# Side-chain swaps in an antibody Fv against a Sulfurospirillum Mrr domain protein

The antibody Fv covered a mixed surface of helices, strands and loops on its target, a restriction endonuclease type IV Mrr domain-containing protein from an unclassified Sulfurospirillum. Hydrophobic side chains lay there among polar and charged ones.

Target sequence: MADLKYIVEFMSSKGKIFKSSQKIDLNLLQSRKKLDVFICVDLKGFYNIIFHTNQKSRITLASIDSIFELENKIIAHQKHNNKFKYLLISQAALCSKAKDILKQRGWRVYNDLV

Starting design: VH: QVQLVQSGAEVKKPGSSVKVSCKASGGSLSNYIVSWVRQAPGQGLEWMGWIIPLLNLTNYAQKFQGRVIITADESSNTAYMELNSLKSEDTAVYYCAKTEDSAFDVSDKSRNYALAIWGQGTMVTVSS VL: DIVLTQTPLSLPVSLGDQASISCRSSQSVLHSDGNTYFHWYLQKPGQSPKLLIYKASNRFSGVPDRFSGSGSGTDFTLKISRVEAEDLGVYFCSQATQGMRITFGAGTKLELK

All structures and outcomes were computed predictions, and none was confirmed by experiment. Numbering is sequential along each chain. Binder residues are labelled VH or VL, and unlabelled residues belong to the target.

At the start, VH Ile33, VH Trp50 and VH Tyr113 gathered around Leu28. VH Arg111 paired with Asp25, several hydrogen bonds held Asn27, and CDR-H2 reached Leu29 and His77.

## Design 1: VH Y113R

Judged against the starting design, the VH Y113R variant's predicted hold on the target was far looser. The CDR-H3 tyrosine had hydrogen-bonded to Asp25 and Asn27 while resting against Leu28. With arginine, the binder could not be placed reliably. A charge complementary to Asp25 apparently could not replace the ring and its hydroxyl.

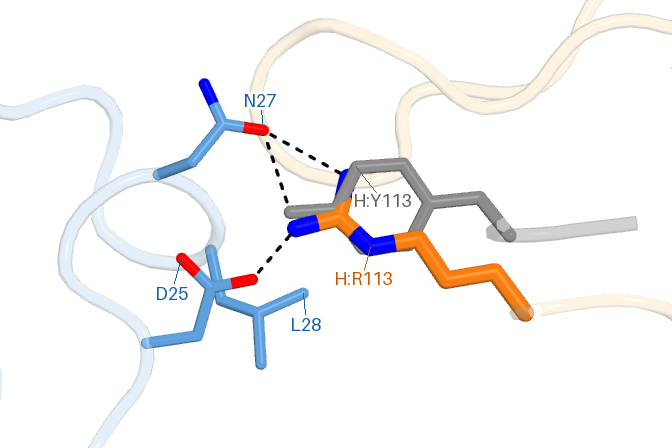
VH Y113R is shown with the old side chain in gray, the new in orange, and target Asp25, Asn27 and Leu28 in blue. Each close-up shows one of several predicted models, with close polar atoms joined by dashes; the text goes by what most predictions agree on, which may be fewer bonds.

## Design 2: VH Y113L and VL H31D

In this model, VH Y113L with VL H31D appeared to leave the Fv far worse at binding. No dependable pose emerged. Both original side chains had hydrogen-bonded to Asn27, so the pair probably stripped that residue of partners, although their effects were not separated here.

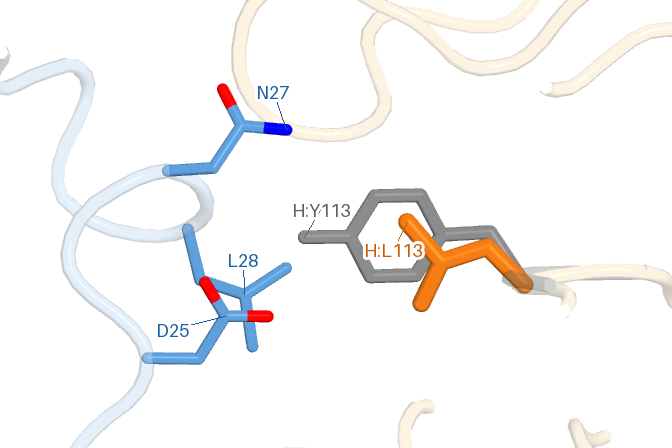
VH Y113L is laid onto the earlier pose beside target Asp25, Asn27 and Leu28.

## Design 3: VH N56G

When VH N56G was examined, predicted binding was enhanced, and this design became the running best. The CDR-H2 asparagine had leaned on His77, whereas glycine only grazed His77 and His80. Elsewhere, VH Asp105 gained a backbone-to-backbone hydrogen bond with Lys23. Glycine's conformational freedom may have let the binder settle differently.

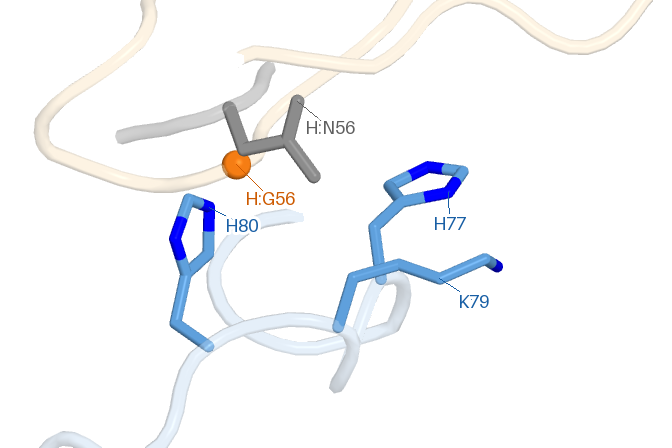
VH N56G is shown near target His77, Lys79 and His80.

## Design 4: VH L57F

VH L57F was a predicted winner for binding and was carried forward. Leucine had contacted only Leu29, while phenylalanine also reached Ile74, His77 and Gln78. The VH Thr58 backbone gained a hydrogen bond to that of His77. The broader ring probably filled this partly hydrophobic patch better, outweighing the loss of the Lys23 bond and of contact between VH Phe104 and Ile24.

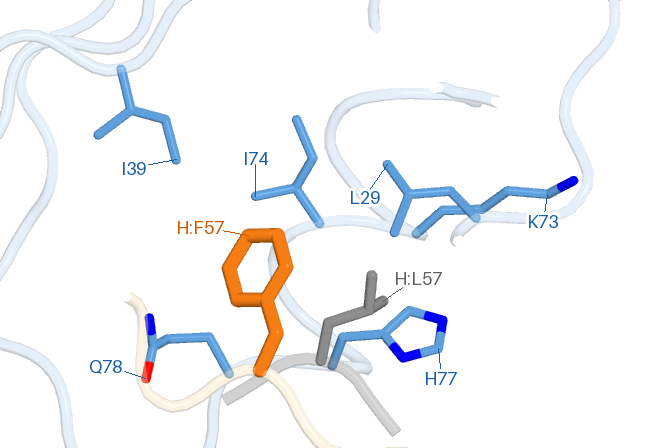
VH L57F is shown among target Leu29, Ile74, His77 and Gln78.

## Design 5: VH L55Q and VH D105F

Carrying VH L55Q and VH D105F, the modelled complex appeared far less stable than the running best. In CDR-H2, glutamine kept the backbone hydrogen bond to Gln78 but lost leucine's packing against Ile39. In CDR-H3, phenylalanine met Leu4 and Gln22, which aspartate had only brushed. Hydrogen bonds shifted elsewhere, and the one from VL Asp33 to Asn27 disappeared. Losing hydrophobic contact with Ile39 may have hurt, but neither swap was tested alone.

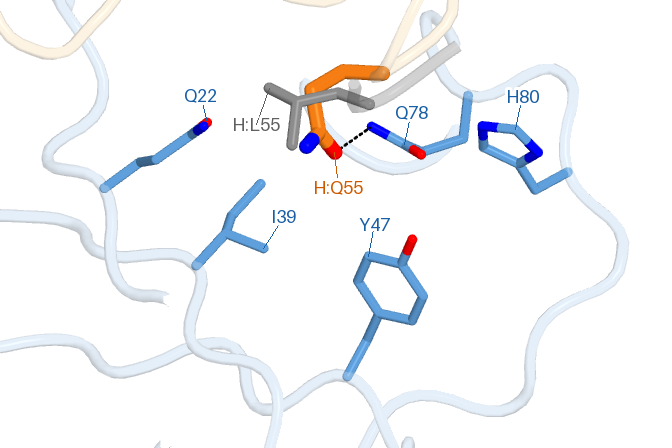
VH L55Q is shown near target Gln22, Ile39 and Gln78.

## Design 6: VH R111D

Against the running best, the VH R111D variant's computed hold was much looser. The CDR-H3 arginine had formed a salt bridge with Asp25, and the variant found no reliable pose. Repulsion between two carboxylates was a likely cause.

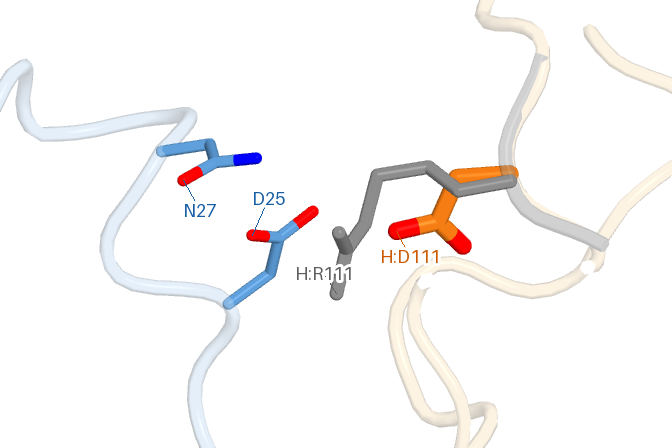
VH R111D is laid onto the earlier pose beside target Asp25 and Asn27.

## Design 7: VH L55T and VH F104G

In this model, VH L55T with VH F104G left binding about the same, and neither was kept. Threonine preserved both the Ile39 packing, plausibly through its methyl group, and the backbone bond to Gln78. Glycine gave up the ring's packing against Gln22, while the VH Asn31 backbone gained a hydrogen bond to that residue, perhaps compensating.

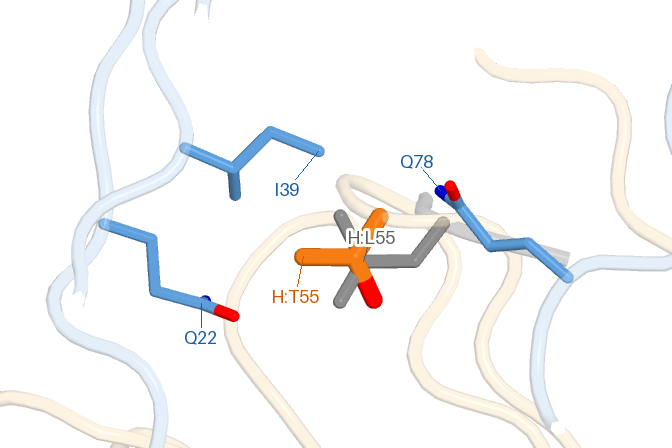
VH L55T is shown with target Gln22, Ile39 and Gln78.

## Design 8: VH A103R and VL D33Y

VH A103R and VL D33Y were examined together, and predicted binding was greatly diminished. The CDR-H3 alanine had skimmed Asp25 and Leu28, and arginine merely skimmed Leu4 and Ser21 instead. In CDR-L1, tyrosine lost aspartate's hydrogen bond to Asn27 and found no lasting contact. The VH Thr58 bond to His77 also vanished. Other VL residues gained bonds to Asn27, apparently without making up the difference.

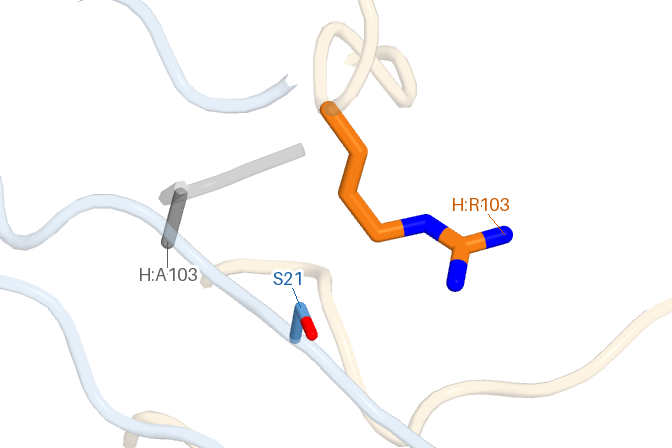
VH A103R is shown near target Ser21, with the old binder laid onto the new pose.

## Design 9: VH F57L and VH T58A

The pairing of VH F57L and VH T58A was a predicted loser for binding. Leucine retained Leu29 and Ile74 but no longer reached His77 or Gln78, and alanine lost threonine's backbone bonding to His77. This agreed with the benefit of phenylalanine in design 4, although alanine may have shared the blame.

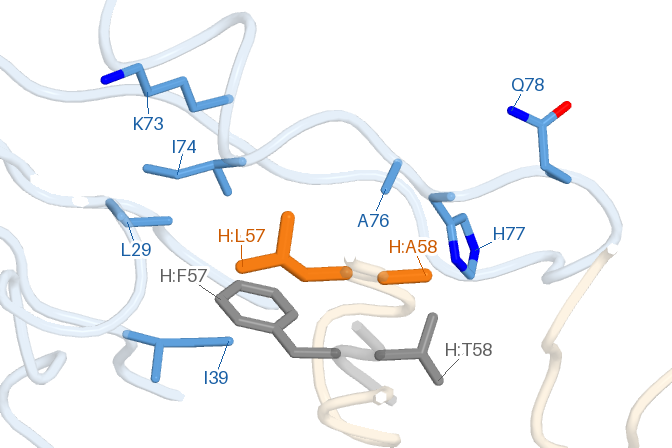
VH F57L and VH T58A are shown near target Leu29, Ile74, His77 and Gln78.

## Design 10: VH N31K and VH L55I

Carrying VH N31K and VH L55I, the modelled complex appeared more stable than the running best, and both swaps were kept. Lysine in CDR-H1 made only glancing contact with Gln22, as asparagine had. Isoleucine stayed against Ile39 but lacked the backbone bond to Gln78. These contacts did not explain the gain, and neither swap could be credited alone.

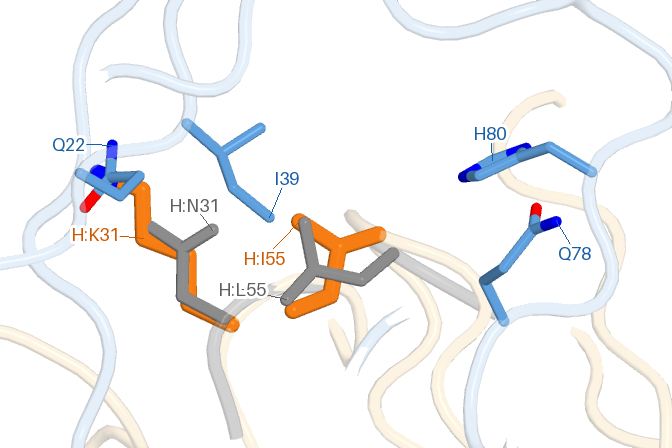
VH L55I and VH N31K are shown with target Gln22, Ile39, Gln78 and His80.

## Design 11: VH F57W and VH Y113E

Judged against the running best, the variant with VH F57W and VH Y113E had a far looser predicted hold. Tryptophan kept all of phenylalanine's partners, which by then included Ile24 and Ile39. Glutamate lost tyrosine's contacts with Asp25 and Leu28, while VH Ile33 left Leu28 and VL Asp33 released Asn27. Despite some new packing elsewhere, losing the tyrosine probably dominated, leaving tryptophan's own effect unknown.

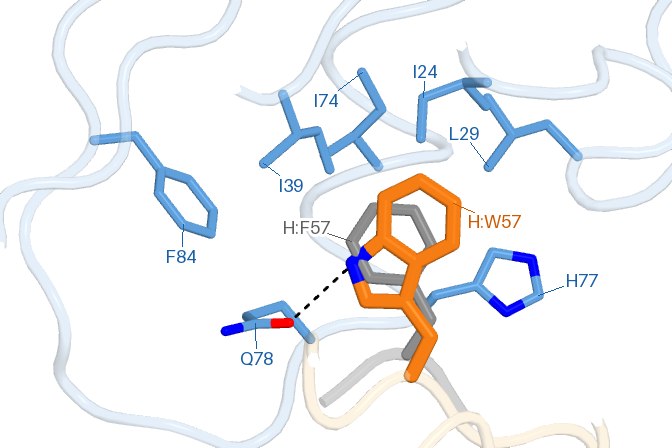
VH F57W is shown among target Ile24, Leu29, Ile39, Ile74, His77 and Gln78.

## Design 12: VH G56A and VH F57V

In this model, VH G56A with VH F57V appeared to leave the Fv worse at binding. Alanine lost a backbone hydrogen bond that glycine had made with Lys79, and valine retained only Ile74 of the ring's partners. VH Thr58 and VH Asn59 also lost contacts with His77. New contacts at Gln22, Lys23 and Asp25 apparently did not offset this retreat of CDR-H2.

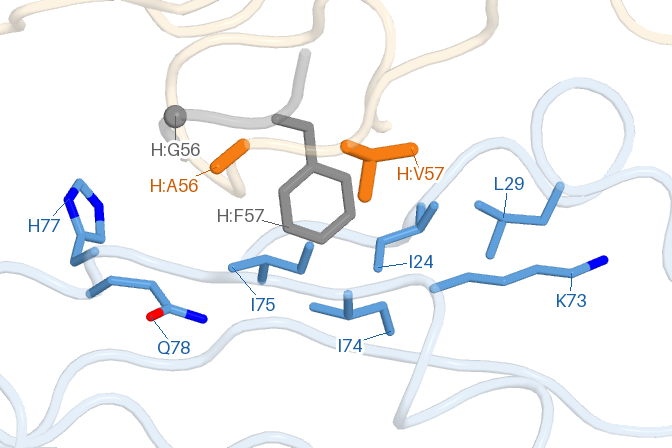
VH F57V and VH G56A are shown near target Leu29, Ile74, His77 and Gln78.

## Design 13: VH G56D

When VH G56D was examined, predicted binding was essentially unaffected, and glycine was retained. Aspartate lost the Lys79 backbone bond and only brushed the stretch from His77 to His80. That bond therefore seemed dispensable, and a side chain could evidently fit here.

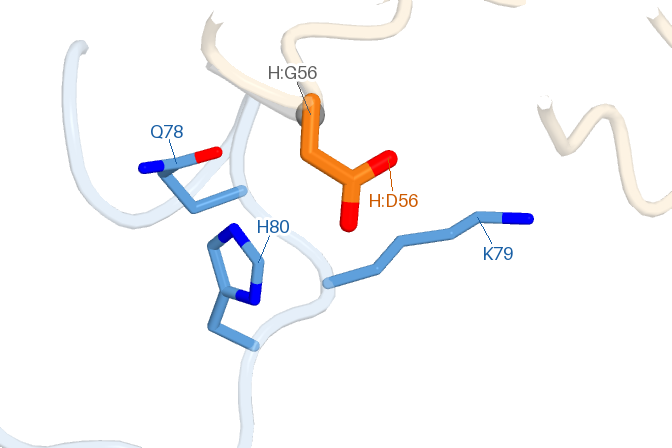
VH G56D is shown beside target Gln78, Lys79 and His80.

## Design 14: VH W50K

VH W50K was a predicted loser by a wide margin. The CDR-H2 tryptophan had lain against Leu28, and with lysine the binder's placement became uncertain. A flexible, charged chain was probably a poor cover for this hydrophobic residue.

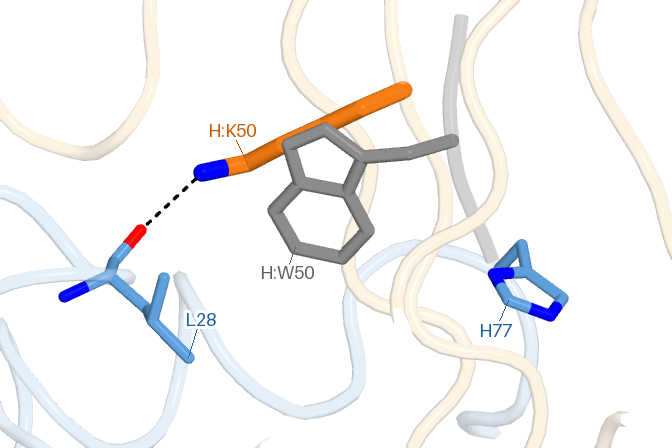
VH W50K is shown with target Leu28 and His77.

## Design 15: VH F104Y

Carrying VH F104Y, the modelled complex appeared far less stable than the running best. Tyrosine kept the Gln22 contact and added Lys23, while VL Ser32 lost a hydrogen bond to Arg32. These modest changes did not explain so large a penalty for one hydroxyl.

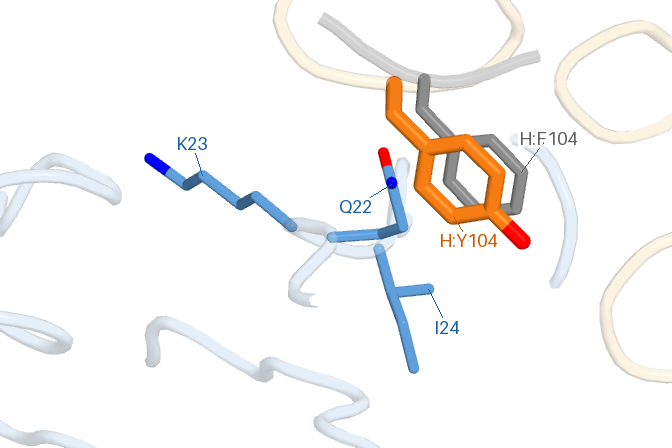
VH F104Y is shown beside target Gln22, Lys23 and Ile24.

## Design 16: VH Y113L

Against the running best, VH L-for-Y exchange at position 113 (VH Y113L) alone gave a far looser predicted hold. Tyrosine had bonded to Asp25 and covered Leu28, whereas leucine yielded no trustworthy pose. Hydrophobicity alone thus seemed insufficient, and this swap could have accounted for the outcome of design 2.

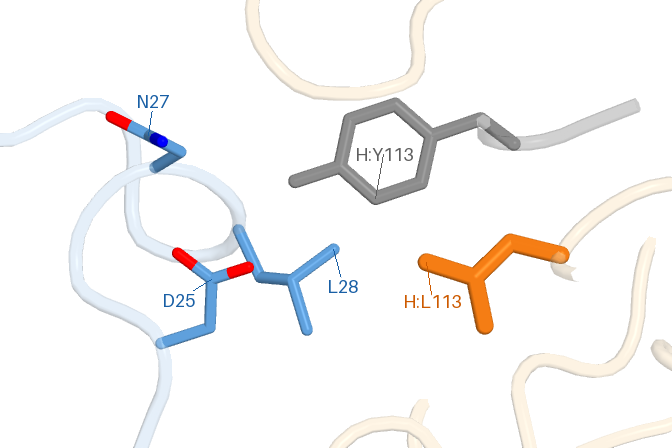
VH Y113L is shown with target Asp25, Asn27 and Leu28.

## The resulting design

Design 10 was the best overall. It carried VH N31K, L55I, N56G and L57F, and was predicted to bind far better than the start, with a confidently modelled interface.

Final sequence: VH: QVQLVQSGAEVKKPGSSVKVSCKASGGSLSKYIVSWVRQAPGQGLEWMGWIIPLIGFTNYAQKFQGRVIITADESSNTAYMELNSLKSEDTAVYYCAKTEDSAFDVSDKSRNYALAIWGQGTMVTVSS VL: DIVLTQTPLSLPVSLGDQASISCRSSQSVLHSDGNTYFHWYLQKPGQSPKLLIYKASNRFSGVPDRFSGSGSGTDFTLKISRVEAEDLGVYFCSQATQGMRITFGAGTKLELK

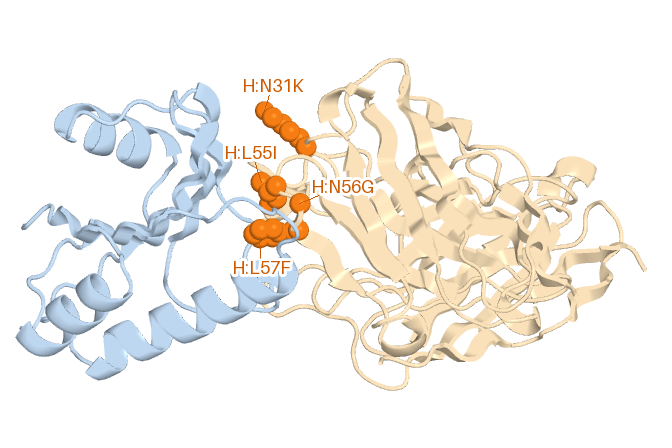
The whole final complex is shown with the target in pale blue, the binder in pale orange and the side chains that differ from the start as orange spheres.

## What the predictions favored

Around Asp25 and Leu28, the predictions favored tryptophan at VH 50, a salt-bridging arginine at VH 111, and tyrosine at VH 113 for both packing and hydrogen bonding. Variants that lost the bond from VL Asp33 to Asn27 fared poorly, though always alongside other changes.

On the patch around Leu29, Ile39 and Ile74, they favored an aromatic ring at VH 57, with phenylalanine the supported choice. Less certainly, they favored a side chain at VH 55 able to pack against Ile39, such as isoleucine. Glycine and aspartate served about equally at VH 56.

The changes to avoid were arginine, leucine or probably glutamate at VH 113, charge reversal at VH 111, lysine at VH 50, tyrosine at VH 104, and smaller aliphatic side chains at VH 57.